Engineer: The target is a glutathione S-transferase from Alphaproteobacteria, with this sequence: MIYKVLTADQLAEVERGGLMQAPVDIADGYVHFSTSKQVQETLSTWFWDQTGCVLVSVSSNDFGPDLKWEVSRGGDFFPHVYAEVREYHISSIWPLDEFDADGSPLAPEFVLRQPEPTSKPERKA

The starting design is a 64-residue minibinder: MSVLERHLRRMARAAGLSERDFRRFYRAVERAERAGRKVGSREALAILARLFPPEEVRRHLSLR

Here is the predicted structure of the unmutated complex.
Amino acid sequence: MIYKVLTADQLAEVERGGLMQAPVDIADGYVHFSTSKQVQETLSTWFWDQTGCVLVSVSSNDFGPDLKWEVSRGGDFFPHVYAEVREYHISSIWPLDEFDADGSPLAPEFVLRQPEPTSKPERKA
Amino acid sequence: MSVLERHLRRMARAAGLSERDFRRFYRAVERAERAGRKVGSREALAILARLFPPEEVRRHLSLR
């Protein structure tokens, strides 16, 4: 499983039959996802003090060659989907209604316990 | 360090800002707060995008 944070408006667009898409996805030309081990950092970096967000899961296996693991500035690999993502790709949805002491949404405990996809490359030491 | 400064440093690091560019970003946020605006992640991102045009932001963002 791979995970994406959506605003309420972004989820509503998906539920109307639109694309799963944030502004950064449009700008970069692929849909950004996080693994279970990356999701909290995503929330703390880009979504602090933001209410009404949800976390969605999709299967990393649903995209074949359109799923690419690409390195970021921190040296870790992140899952990027070079395809349209739609409502029928969604496996699960969690409201992000709990916050840490710094005001960042908390990833659900169930999600944090999940393994990363086996397709993720190993980081070099 | 304040909670806000921690958030802005995390965001700037992810965006690949130099220390000079971080100081510009931080001062712009402080100015917005002195003007009475409450700066959360949405507002901070808008400031970041204004200071560093989408091309520069995209070049430094390797994000989710």
């Amino acid at each position: 499983m791979i995970y994406k944070v959506l605003t309420a408006d972004q989820l509503a667009e998906v539920e109307r039959g639109g694309l799963m898409q944030a502004p950064v996805d449009i700008a970069d030309g692929y849909v950004h996802f996080s693994t279970s081990k990356q999701v909290q950092e995503t929330l703390s970096t880009w979504f602090w003090d933001q209410t009404g967000c949800v976390l969605v899961s999709v299967s990393s296996n649903d995209f074949g060659p359109d799923l690419k693991w690409e390195v970021s500035r921190g040296g870790d690999f992140f899952p990027h989907v070079y395809a349209e993502v739609r409502e029928y790709h969604i496996s699960s949805i969690w409201p992000l209604d709990e916050f840490d002491a710094d005001g960042s949404p908390l990833a659900p405990e169930f999600v944090l316990r999940q393994p990363e996809p086996t397709s993720k490359p190993e980081r070099k030491a | 360090m304040s909670v806000l400064e921690r958030h802005l440093r995390r965001m700037a690091r992810a965006a690949g800002l130099s220390e000079r560019d971080f100081r510009r970003f931080y001062r712009a946020v402080e100015r917005a707060e002195r003007a009475g605006r409450k700066v959360g992640s949405r507002e901070a991102l808008a400031i970041l995008a204004r200071l560093f045009p989408p091309e520069e932001v995209r070049r430094h963002l390797s994000l989710r």

Analyst: Every structure and binding outcome here comes from computation, not from experimental measurement.

Engineer: The first round changes the binder's leucine 8 to phenylalanine and leucine 63 to isoleucine. Is that a stronger or a weaker candidate?

Analyst: Far weaker, by prediction. In helix 1, Phe8 rests against target Trp48, as leucine does. In the tail, Leu63 touches target Trp46 and hydrogen-bonds through its backbone to target His32, whereas Ile63 only grazes the target around Pro23. The binder shifts, and its Leu4 leaves Trp48. Either mutation could be responsible.

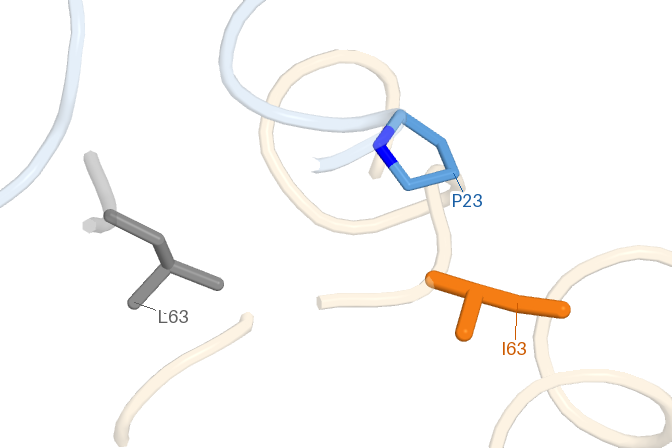
Leucine 63 to isoleucine near target Pro23, with the old binder overlaid on the new pose, the old side chain gray, the new one orange and the target blue. Throughout, dashed lines are the polar contacts of just the one model drawn; the text goes by what most predictions agree on, which may be fewer bonds.

Engineer: What is the expected affinity change for arginine 10 to histidine with arginine 42 to threonine?

Analyst: A predicted decrease. Binder Arg10 forms a salt bridge with target Glu41 and lies against Ser44 and Thr45. The shorter, mostly neutral histidine only brushes Thr45. Binder Thr42 gains a hydrogen bond to target Gln50, apparently too little to compensate.

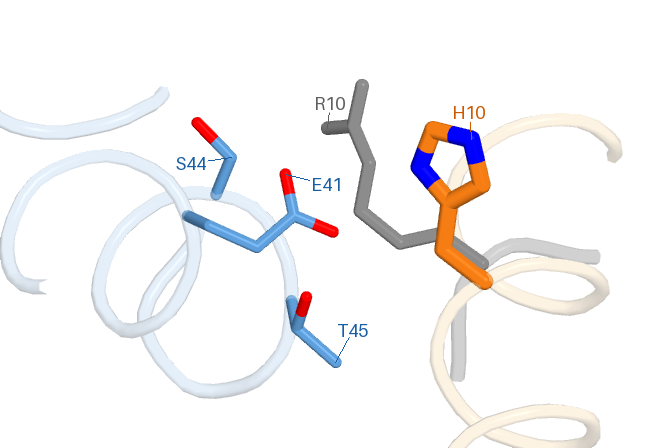
Arginine 10 to histidine, with target Glu41, Ser44 and Thr45.

Engineer: Does methionine 11 to tryptophan, with histidine 60 to glutamine, undermine what the design already does well?

Analyst: Yes, severely, in the prediction. Binder Met11 sits against target Trp46 and Trp48, and the backbone of binder His60 bonds to target Arg73. The variant cannot be placed reliably, so its contacts are unknown. A rigid indole may not fit where flexible methionine does, but that mutation is not isolated.

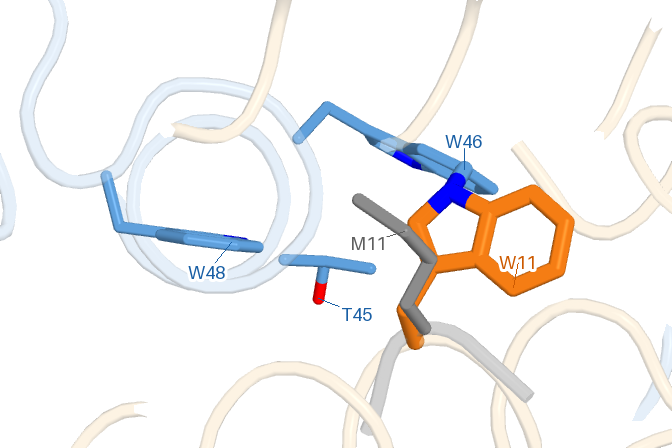
Methionine 11 to tryptophan, with target Thr45, Trp46 and Trp48.

Engineer: Would arginine 64 to tyrosine make a stronger or a weaker candidate?

Analyst: Neither; predicted binding seems equivalent. The binder's Arg64 contacts target Thr42 and Phe78. Tyrosine keeps Thr42 and trades Phe78 for Val24, Trp46 and Phe47, while binder Lys38 gains a salt bridge to target Asp49. The new contacts bring no clear benefit, so the starting design stays.

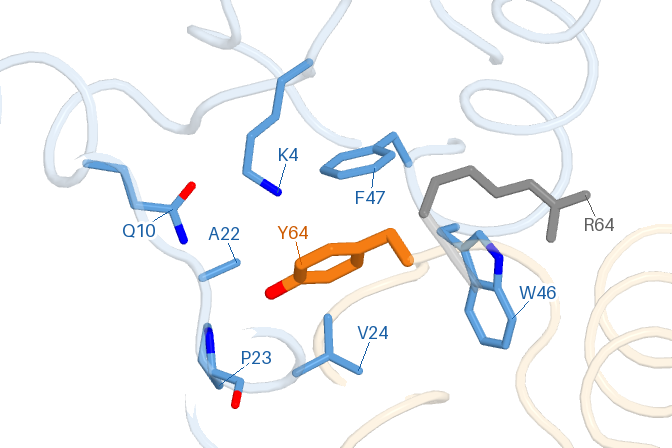
Arginine 64 to tyrosine, with target residues including Val24, Trp46 and Phe47.

Engineer: How is affinity expected to change with serine 41 to isoleucine and histidine 60 to leucine?

Analyst: It is predicted to fall sharply, and no dependable pose emerges. Ser41, in the binder's helix 3, hydrogen-bonds to the target backbone at Trp46 and Trp48, and also to Gln50. Isoleucine adds bulk and has no hydroxyl, which plausibly disrupts this network, though the mutation at 60 may contribute.

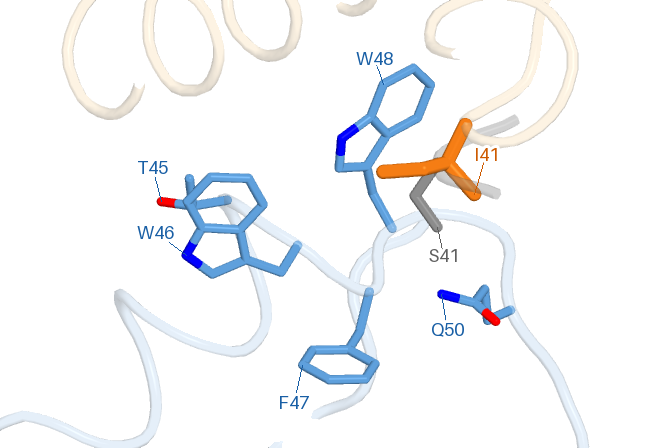
Serine 41 to isoleucine, with target Trp46, Phe47, Trp48 and Gln50.

Engineer: Does leucine 8 to phenylalanine, with arginine 10 to glycine, undermine the best design so far?

Analyst: Yes, modelled binding is far worse, with no trustworthy placement. Glycine cannot supply Arg10's salt bridge to target Glu41, and it tends to loosen helices. Binder Phe8 now appears in two poor variants, but never alone, so its share is uncertain.

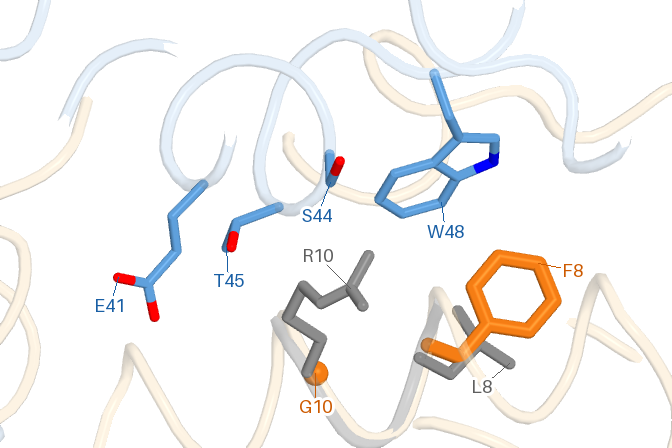
Arginine 10 to glycine and leucine 8 to phenylalanine, with target Glu41, Ser44, Thr45 and Trp48.

Engineer: Is alanine 44 to leucine with leucine 45 to tyrosine a stronger or a weaker candidate?

Analyst: Much weaker, as computed. In helix 3, binder Ala44 meets target Trp48 and binder Leu45 meets target Trp46. Enlarging both may crowd those rings, but the variant has no reliable pose to confirm that.

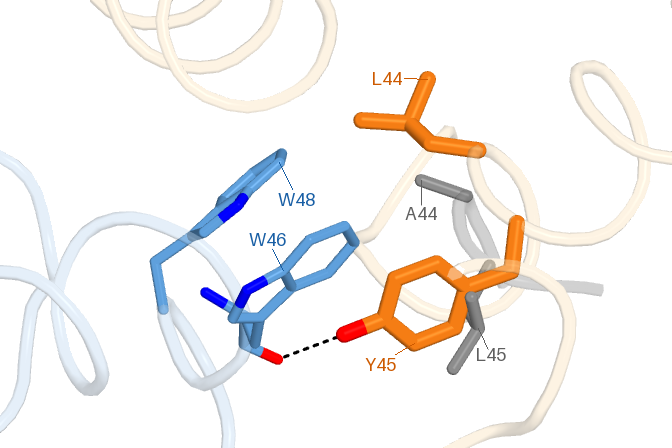
Leucine 45 to tyrosine and alanine 44 to leucine, with target Trp46 and Trp48.

Engineer: What affinity change is expected from arginine 13 to methionine and leucine 63 to methionine?

Analyst: None to speak of is predicted. Binder position 13 only skims target Arg73 either way. Met63 loses leucine's backbone bond to target His32 and most of its contact with Trp46, which suggests those tail contacts are dispensable. Neither mutation is kept.

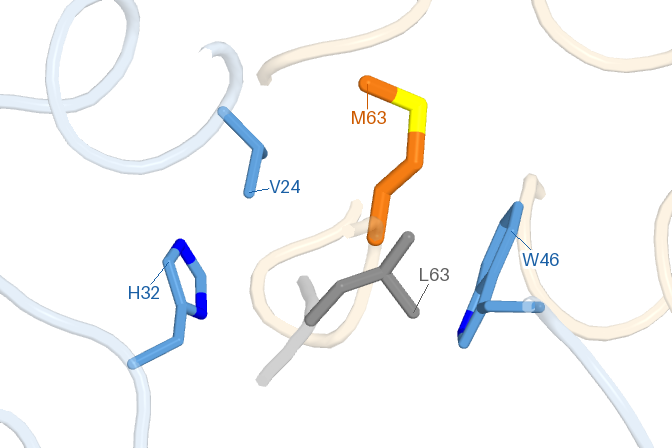
Leucine 63 to methionine, with target Val24, His32 and Trp46.

Engineer: Does histidine 7 to asparagine, with valine 39 to tryptophan, undermine the design?

Analyst: Yes, predicted binding is worse. Binder Asn7 keeps histidine's contact with target Trp48 and its hydrogen bond to the Asp102 backbone, but no longer presses against Asp102. Binder Arg10 gains a salt bridge to that aspartate. In a binder loop, Val39 grazes target Trp48, while Trp39 grazes Asp49. These contacts do not readily explain the decline.

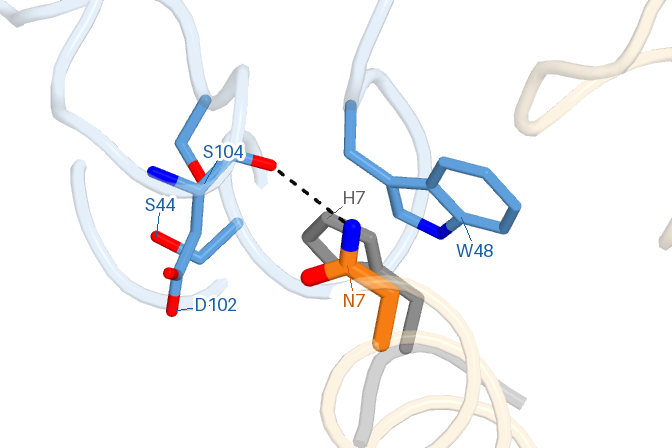
Histidine 7 to asparagine, with target Ser44, Trp48, Asp102 and Ser104.

Engineer: Would histidine 7 to isoleucine be stronger or weaker?

Analyst: Far weaker, the prediction says. Ile7 still touches target Trp48, but its side chain cannot hydrogen-bond to the backbone of target Asp102. Binder Val3 also loses contact with Asp102. This single mutation suggests that position 7 needs a hydrogen-bonding group as well as packing.

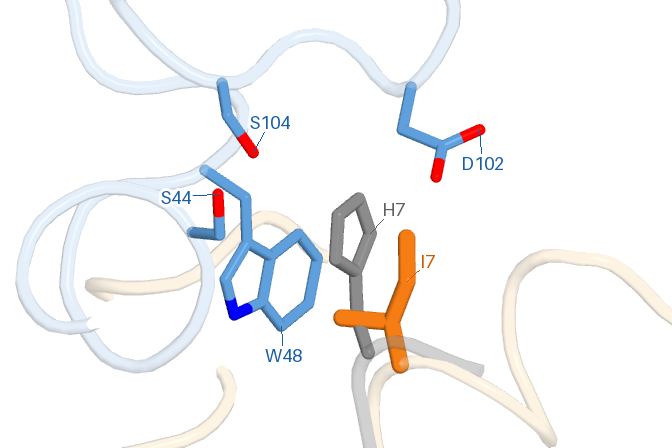
Histidine 7 to isoleucine, with target Ser44, Trp48, Asp102 and Ser104.

Engineer: What is the expected affinity change for histidine 7 to asparagine alone?

Analyst: A predicted increase, making this the best design so far. Asn7 retains the contact with target Trp48 and the bond to the Asp102 backbone. Binder Arg10 again pairs with Asp102, and binder Arg64 reaches target Trp46. The smaller amide may preserve the bond while making room for Arg10. By comparison, tryptophan at 39 looks like the liability in the earlier pairing.

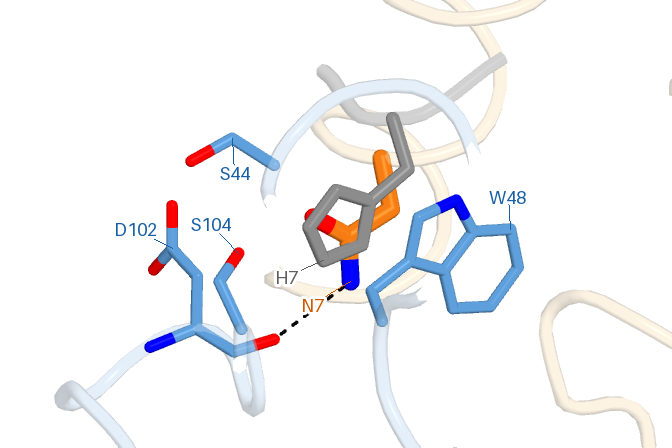
Histidine 7 to asparagine, with target Ser44, Trp48, Asp102 and Ser104.

Engineer: With Asn7 carried forward, do valine 3 to arginine and leucine 45 to glutamate undermine what it does well?

Analyst: No, they build on it with a large predicted gain, and both are kept. Binder Val3 simply leans on target Asp102. Arg3 keeps that contact, bonds to the Asp102 backbone and forms a salt bridge with target Asp49, so a long, positive side chain seems to suit this acidic patch. Binder Glu45 lies against target Trp46, as leucine does. The binder's Met11, Leu48 and Leu61 gain contacts with target Thr45, Trp46 and Val71 respectively, while its Arg10 leaves Thr45 and its Ala14 leaves Trp46. Arg3 offers the more obvious explanation, but the credit cannot be divided.

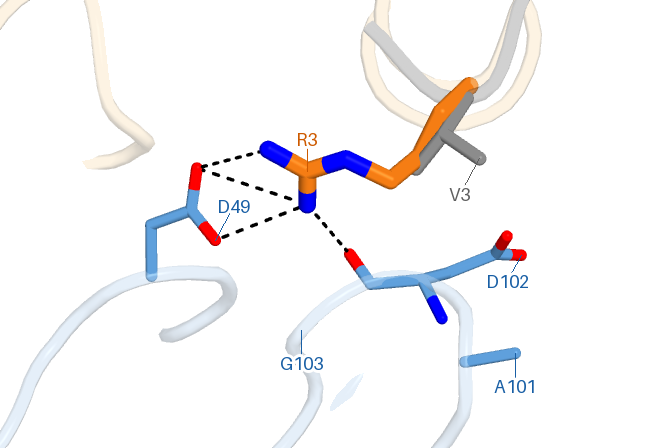
Valine 3 to arginine, with target Asp49, Ala101, Asp102 and Gly103.

Engineer: On that design, is leucine 61 to phenylalanine stronger or weaker?

Analyst: Neither; modelled binding is about equal. In the binder's tail, Leu61 lies along target Val71, Ser72 and Arg73, whereas Phe61 settles on Trp46. One contact patch seems as useful as the other, and leucine stays.

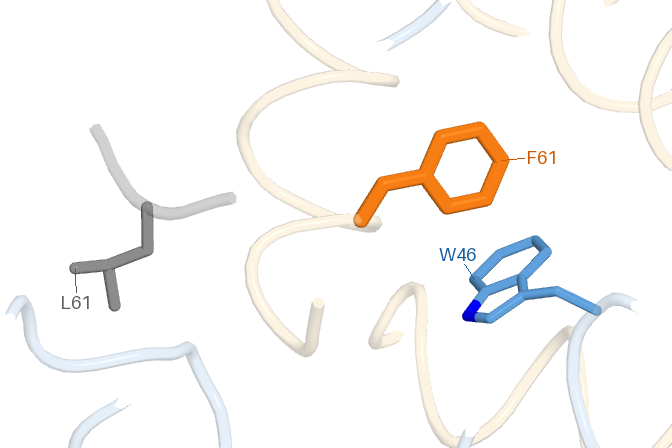
Leucine 61 to phenylalanine near target Trp46, with the old binder overlaid on the new pose.

Engineer: What affinity change is expected for glycine 40 to phenylalanine?

Analyst: A large predicted decrease. Gly40, in the loop just before binder Ser41, has only glancing contact with target Trp48 and Asp49. Phe40 presses on Asp49, and binder Arg3 gains a bond to the backbone of target Ala101. However, the binder's tail loosens: Leu61 leaves target Val71, Ser62 loses its backbone bond to target Arg73, and Leu63 leaves target Trp46. The loop may need glycine's small size or backbone freedom.

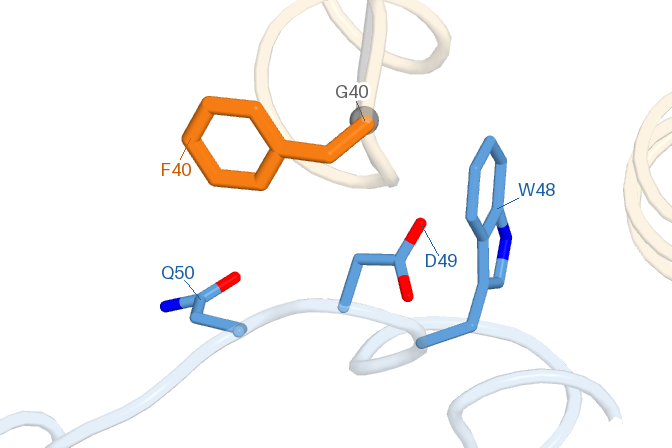
Glycine 40 to phenylalanine, with target Trp48, Asp49 and Gln50.

Engineer: Does leucine 61 to tyrosine undermine the best design so far?

Analyst: No, it keeps pace in the prediction, though it is not adopted. Like phenylalanine, Tyr61 moves from target Val71, Ser72 and Arg73 to Trp46, which binder Ala14 also regains. Binder Leu63 trades Trp46 for target Glu41 and Thr42, and binder Ser62 loses its bond to Arg73. The tail seems able to rearrange, so its lost contacts alone may not explain the previous round.

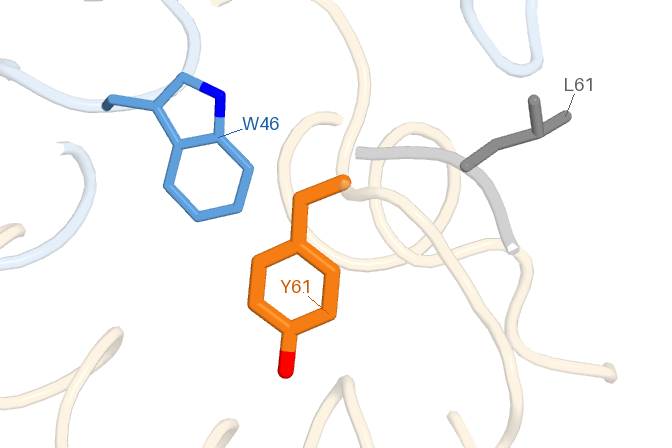
Leucine 61 to tyrosine near target Trp46, with the old binder overlaid on the new pose.

Engineer: Would asparagine 7 to leucine with alanine 44 to glycine be stronger or weaker?

Analyst: Far weaker, as modelled. Leu7 touches target Trp48 but loses the bond to the Asp102 backbone, echoing isoleucine. Gly44 gives up alanine's contact with Trp48 and may destabilize helix 3. Binder Arg10 also loses its salt bridge to Asp102, and several packing contacts are exchanged elsewhere. Both mutations could contribute.

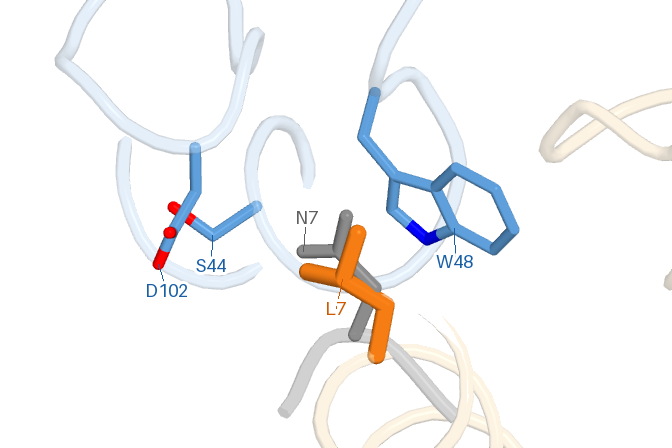
Asparagine 7 to leucine, with target Ser44, Trp48 and Asp102.

Engineer: What is the expected affinity change for methionine 11 to leucine with arginine 59 to isoleucine?

Analyst: A predicted decrease. Binder Met11 spans target Thr45, Trp46 and Trp48, while Leu11 reaches only Trp46. Ile59 drops arginine's faint contact with target Arg73. The binder moves, and its Ala14 gains Trp46, but its Leu48 leaves that ring and its Leu61 leaves target Val71 and Arg73. Methionine's longer, unbranched chain probably fits better, though the mutations are not separated.

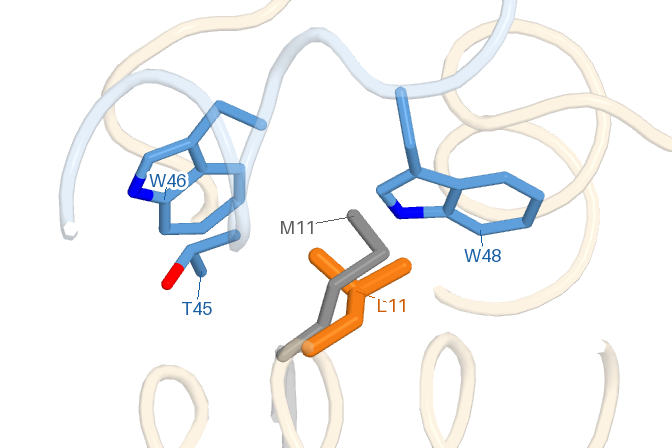
Methionine 11 to leucine, with target Thr45, Trp46 and Trp48.

Engineer: Which design is best overall?

Analyst: The one carrying valine 3 to arginine, histidine 7 to asparagine and leucine 45 to glutamate. It is predicted to bind far better than the start, with a confidently modelled interface. Its sequence is: MSRLERNLRRMARAAGLSERDFRRFYRAVERAERAGRKVGSREAEAILARLFPPEEVRRHLSLR

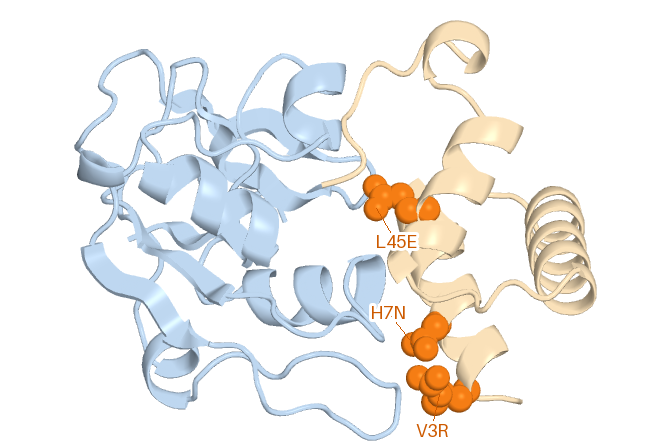
The whole final complex, with the target pale blue, the binder pale orange and side chains that differ from the start as orange spheres.

Engineer: What does this target want from a binder?

Analyst: The predictions favor a close fit around target Trp46 and Trp48. The binder supplies it with Leu4, Leu8 and flexible Met11 from helix 1, and with small Ala44, Glu45 and Leu48 from helix 3. Small, polar Ser41 bonds to the target backbone beside those rings.

They also favor polar partners for target Asp49 and Asp102: arginines at binder positions 3, 6 and 10, and a compact hydrogen-bond donor at 7, where asparagine does best among the residues tried. Arg3 and Glu45 are supported only as a pair. The binder's tail accepts aromatics at 61 or 64 without a predicted gain.

The clearest things to avoid are a purely hydrophobic side chain at binder position 7 and bulky aromatics at 39 or 40. With less certainty, because those mutations come in pairs, the predictions also disfavor replacing the binder's Arg10, Met11 or Ser41, or enlarging its residues 8, 44 and 45 against the two tryptophans.